# Side-chain swaps in a minibinder against an Aphanomyces cytochrome P450

The target was a cytochrome P450 from Aphanomyces euteiches, possibly a single domain of it, and the starting design was a helical minibinder of 63 residues.

Target sequence: MVSIQTILLGAFALAQTVSAATCNFREGDVIALKADTGSYATRCRNCVHGSLPDSVNFQGPINSGTPYSYWTIVDAGDGKIALKGDLGYYLSQCNNCAYGASYPDQAFVHVADWKSAPWAQWTCEQADNGKIALKADSGKYLARCSGCVRSGPADVAFVHAAYWKDSPWAQFDVEYRDSTNQTTAAPATANN

Starting design: MFMKMYELLGIWKKMSKKELLEILKGFKEYKKKNTDTKNPETKYIDQAMQVLEAHLRYKYGVV

Co-folded model of the target and the binder:
Amino acid sequence: MVSIQTILLGAFALAQTVSAATCNFREGDVIALKADTGSYATRCRNCVHGSLPDSVNFQGPINSGTPYSYWTIVDAGDGKIALKGDLGYYLSQCNNCAYGASYPDQAFVHVADWKSAPWAQWTCEQADNGKIALKADSGKYLARCSGCVRSGPADVAFVHAAYWKDSPWAQFDVEYRDSTNQTTAAPATANN
Amino acid sequence: MFMKMYELLGIWKKMSKKELLEILKGFKEYKKKNTDTKNPETKYIDQAMQVLEAHLRYKYGVV
């Protein structure tokens, strides 16, 4: 018979594996954003044609060899955050930056200085089921958008969702980077 | 009224590094003199400057 202490520790460990994400980020936190499909918001070089070089698509699995799937939290003040990509540029709404896109506002990783760029500053909101939503300065939300680019990946991040409620594609799980993870780094690819 | 960013990119892809650096210099001078971020023209120029900077970084490695 397992002890009460063993049962409680087991239940606690199971709860931790399903723990809710919160918007209580700290400066320098390194996170991944897991979309409703189980894939991660990722800087994708040259993936959306006729556009900026670094769009955001959805890839996985992630590990220490996939730095392009991680975002460093910057406290932007006024209850906002900026998300710094692996090359030091910020996740941003870009208006009319891709020819033939289904919506005008798409996510790119091109801004060098978030301080002068409201479109690189995000309000984090608590969503359903322990997930978060990220609201841009336009009042619309970062979201996975399927089939929304003329020439590129099937799933690309846009800023088109009017609200996260009842919109699973605008809600993300947060996973913190484990600094103790070890992996053999894959060679650099043309797309990252 | 304003050109879309993908239209600017189409034009900029056909221009020399020297020409693009002169355009960037002009954007920076405009931004120094026009600091009201709520003005639509100032916002547009700031966004266009950031798009041009990204293009130059990708194509030439400039900052």

None of these binders was made or assayed, so every structure and outcome is a prediction. Target residues are labelled as such, and all others belong to the binder.

At the amino terminus, K4, M5 and Y6 lay along target residues N96 to Y99, with M5 and Y6 hydrogen bonding to target N96, backbone to backbone. L9 rested on target S51 and L52, and K31 in helix 2 hydrogen bonded to target S116. In helix 3, K43, D46, Q47 and Q50 surrounded target W119, while V51, R57 and Y58 met target L52, Y89 and R45, respectively.

Each candidate was built from and compared with the parent sequence, meaning the best design up to that point.

## Candidate 1

Q50I + R57M was predicted to be strongly deleterious. No reliable pose emerged. Q50 had hydrogen bonded to target W119, and R57 to target Y89 and the backbone of target H110. Neither hydrophobic replacement could plausibly supply those bonds.

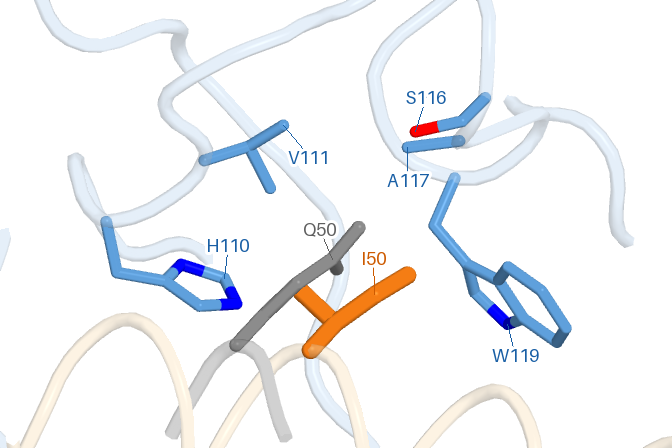
Q50I near target H110, V111 and W119, with the old side chain gray, the new one orange and target residues blue. The close-ups each come from a single predicted structure, whose polar contacts are dashed; some don't hold up in repeat predictions, and the text doesn't count them.

## Candidate 2

L9F + R57I ranked far lower, and its placement was uncertain. Phenylalanine may have been too bulky for the spot against target S51 and L52, while isoleucine lacked the hydrogen bond donors of R57.

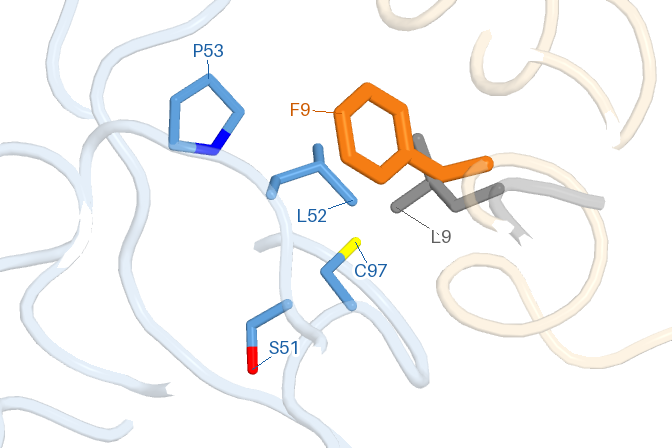
L9F beside target S51, L52, P53 and C97.

## Candidate 3

K43R + I45T outperformed in silico and became the parent sequence. In helix 3, R43 kept the lysine's contact with target W119 and added a salt bridge to target D137, a likely source of the gain. Position 45 made no consistent contact before or after, but T37, in a loop, now settled against target P118 and W119.

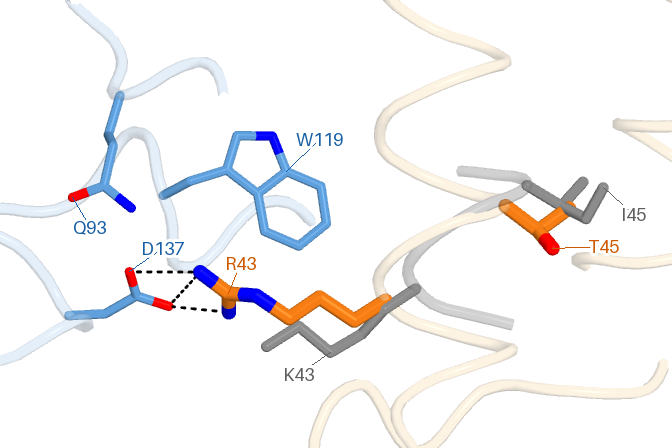
K43R + I45T with target Q93, W119 and D137.

## Candidate 4

With M5H + R43M, the modelled interface deteriorated sharply. H5 kept the methionine's contacts and added a hydrogen bond to the backbone of target N95. M43 still touched target W119 but lost the salt bridge to target D137, which may have outweighed that addition.

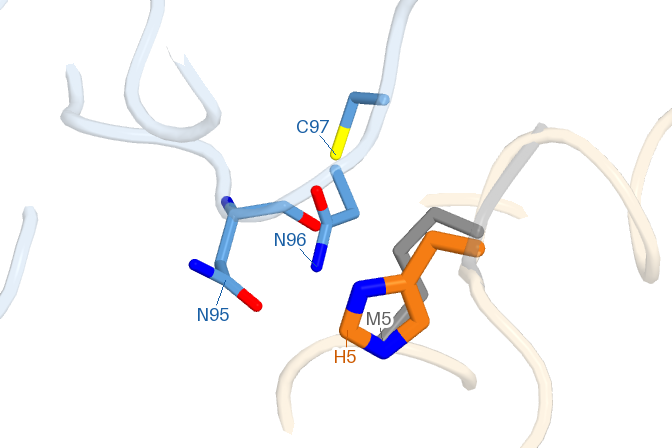
M5H alongside target N95, N96 and C97.

## Candidate 5

Y6V + R57W underperformed heavily in silico. The binder could not be placed with confidence. Y6 had covered target N96 to Y99, a stretch probably too long for valine, and tryptophan was an unlikely substitute for arginine's flexible reach to the target H110 backbone.

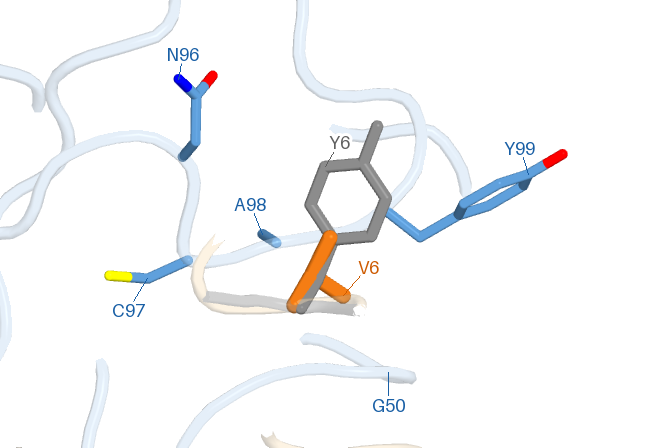
Y6V near target G50 and N96 to Y99.

## Candidate 6

L9M + R43M was predicted to bind much more weakly. M9 preserved the contacts with target S51 and L52. M43, however, lost the salt bridge and only grazed target W119, and T37 left target P118 and W119. This again pointed toward position 43, although R43M was never tried alone.

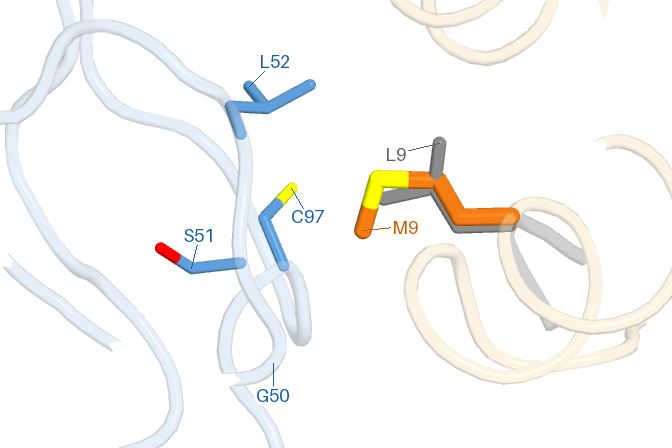
L9M next to target S51, L52 and C97.

## Candidate 7

R43W + Y58K ranked far below the parent sequence. No trustworthy pose was found. Tryptophan could not form the salt bridge to target D137. Y58 had lain against target R45, N46 and P53, hydrogen bonding to that asparagine, and a lysine there might have been repelled by target R45.

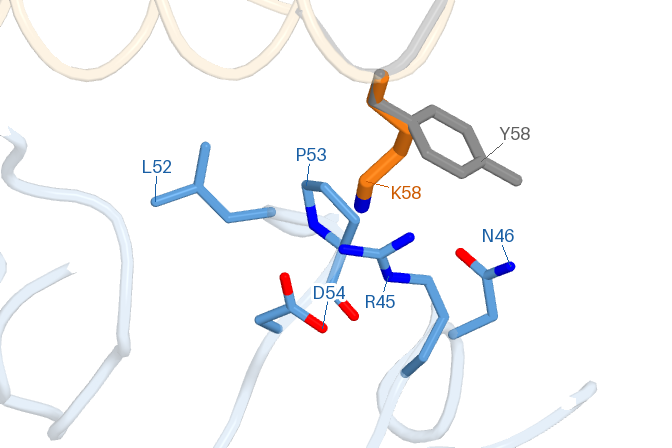
Y58K, overlaid on the earlier design's pose, near target R45, N46 and P53.

## Candidate 8

For Q47E + R57Y, the predicted effect was severely deleterious. E47 stayed against target W119, though T37 lost touch with that ring. Y57 still leaned on target Y89 but made no hydrogen bond to the target H110 backbone, suggesting that packing alone was insufficient there.

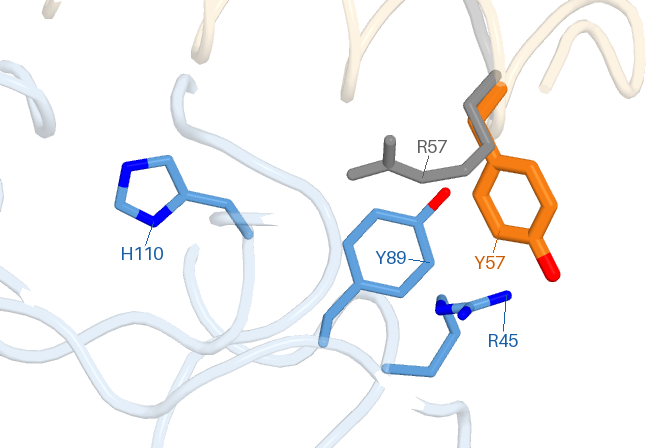
R57Y with target R45, Y89 and H110.

## Candidate 9

Q50Y + A54E fell far down the ranking and gave no dependable pose. Tyrosine may have crowded the place where Q50 fitted against target V111 and W119. A54, also in helix 3, had only brushed target L52 and H110, and glutamate may have needed more room.

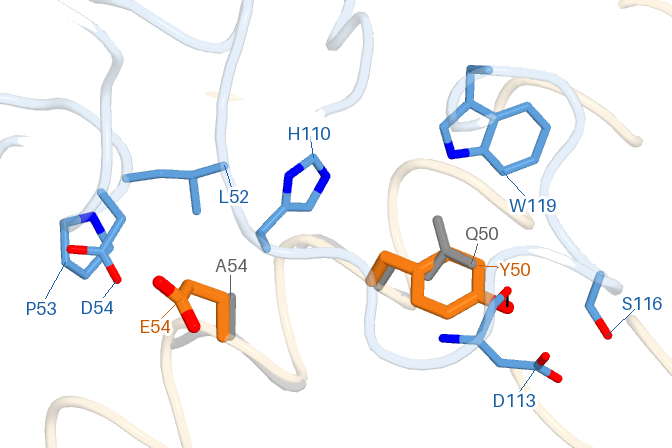
Q50Y + A54E amid target L52, H110, D113 and W119.

## Candidate 10

The modelled interface deteriorated greatly with K31H + R57L. H31 hardly reached target S116, to which the lysine had hydrogen bonded. L57, like Y57, stayed on target Y89 without bonding to the target H110 backbone. Either loss could have contributed.

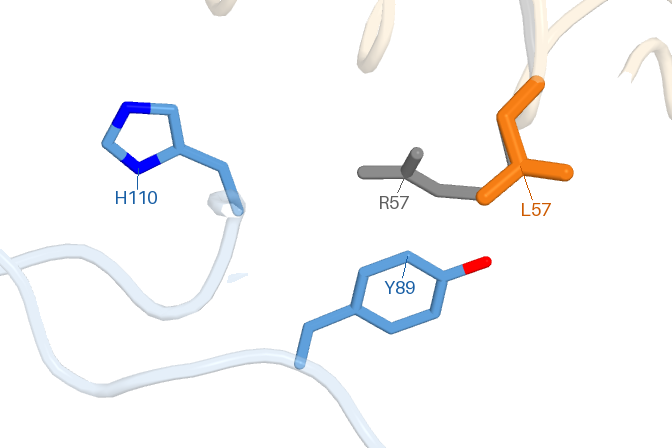
R57L beside target Y89 and H110.

## Candidate 11

K4D + Y58K underperformed by a wide margin in silico. Its pose was unresolved. Aspartate shortened and reversed the charge of the loop residue that had rested on target N96. Y58K had now appeared in two poor candidates, consistent with repulsion by target R45.

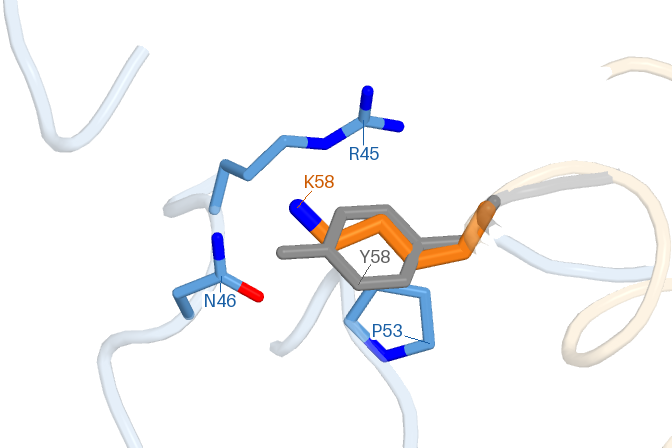
Y58K near target R45, N46 and P53.

## Candidate 12

D46H + V51A was predicted to bind more tightly, and both swaps were carried forward. H46 stayed on target W119, where a ring may pack better than a carboxylate. A51 gave up the valine's packing on target L52, only skimming it and target H110. Elsewhere, K31 gained a salt bridge to target D113 and Y6 lost its packing on target N96, so the binder may have shifted a little.

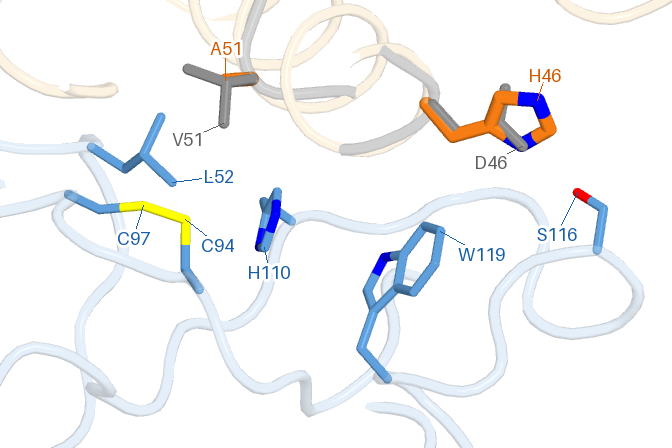
D46H + V51A with target L52, H110 and W119.

## Candidate 13

R43E + Q50A ranked much lower, with no credible pose. Glutamate put a negative charge where arginine had paired with target D137. Alanine removed the hydrogen bond to target W119 and probably much of the packing on target V111.

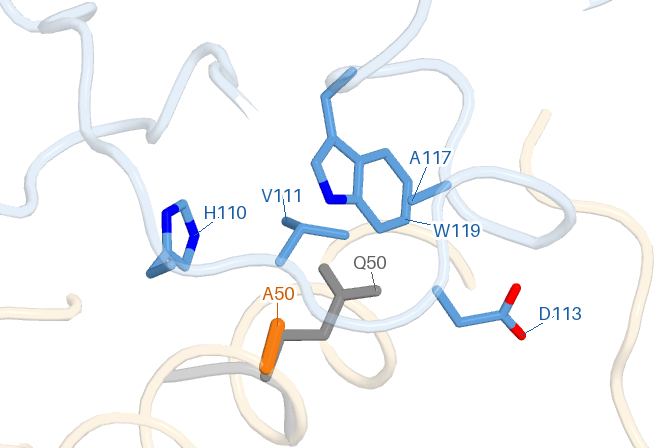
Q50A near target H110, V111 and W119.

## Candidate 14

L9I + Q47E was predicted to bind more weakly. I9 kept target L52 but lost target S51, perhaps because isoleucine branches closer to the backbone. E47 again remained on target W119, so the contacts revealed no cost of its charge.

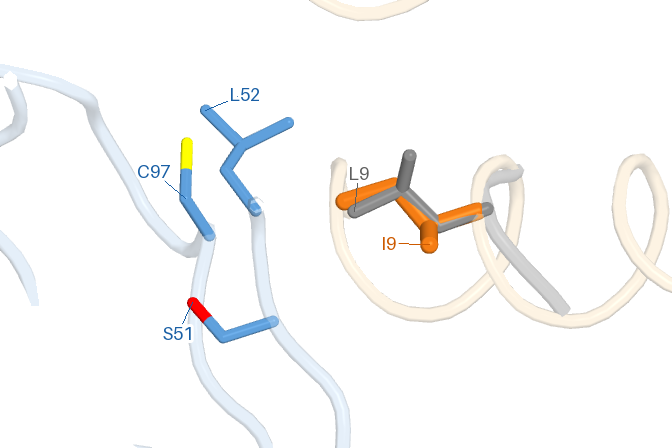
L9I beside target S51, L52 and C97.

## Candidate 15

K31Q + Y58H was predicted to be roughly neutral and was not kept. Q31 lost the salt bridge to target D113 and the hydrogen bond to target S116. H58 no longer packed against target R45 or N46, but kept the hydrogen bond to the latter and the contact with target P53. Y6 regained its packing on target N96. Either the lost contacts mattered little or the changes offset each other.

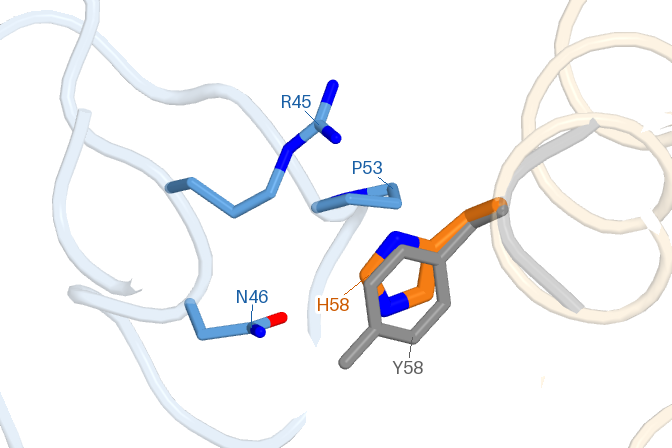
Y58H with target R45, N46 and P53.

## Candidate 16

With Q50E + Y58D, the modelled interface improved, giving a new parent sequence. E50 preserved the glutamine's packing on target V111 and W119 and its hydrogen bond to that tryptophan. D58 stayed on target P53 and traded contact with target N46 for a salt bridge to target R45, while Y6 again packed against target N96. The charge pairing plausibly helped, though neither swap was isolated.

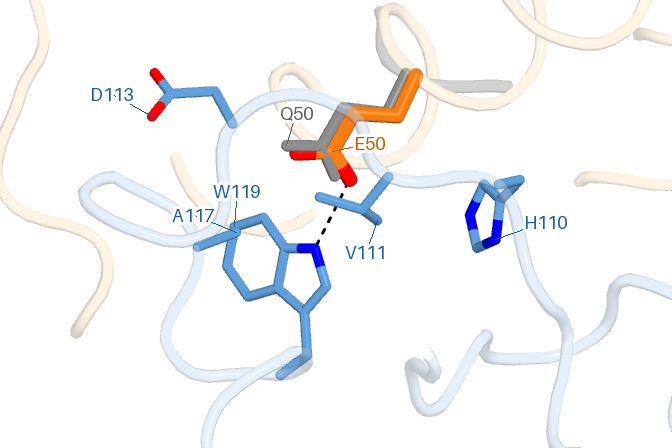
Q50E near target V111, D113 and W119.

## What the target wants from a binder

The best design overall carried K43R + I45T + D46H + Q50E + V51A + Y58D. It ranked far higher than the start, with a confidently predicted interface.

Final design: MFMKMYELLGIWKKMSKKELLEILKGFKEYKKKNTDTKNPETRYTHQAMEALEAHLRDKYGVV

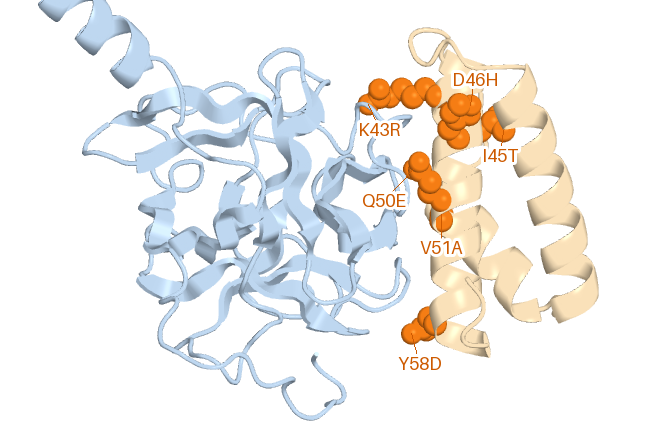
The final complex, with the target pale blue, the binder pale orange and side chains that differ from the start as orange spheres.

Because swaps came in pairs, preferences at single positions remain inferences. The predictions favored enclosing target W119 with T37, R43, H46, Q47 and a hydrogen-bonding glutamine or glutamate at position 50. They favored complementary charges, with R43 facing target D137 and D58 facing target R45, and an arginine at 57 to reach the target H110 backbone. The best design also kept M5 and Y6 along the target N96 loop, leucine at 9 and small side chains at 51 and 54. The salt bridge from K31 appeared more dispensable.

The predictions argued against hydrophobic or aromatic replacements at 43, 50 and 57, alanine at 50, and like charges facing each other, as with glutamate at 43 or lysine at 58.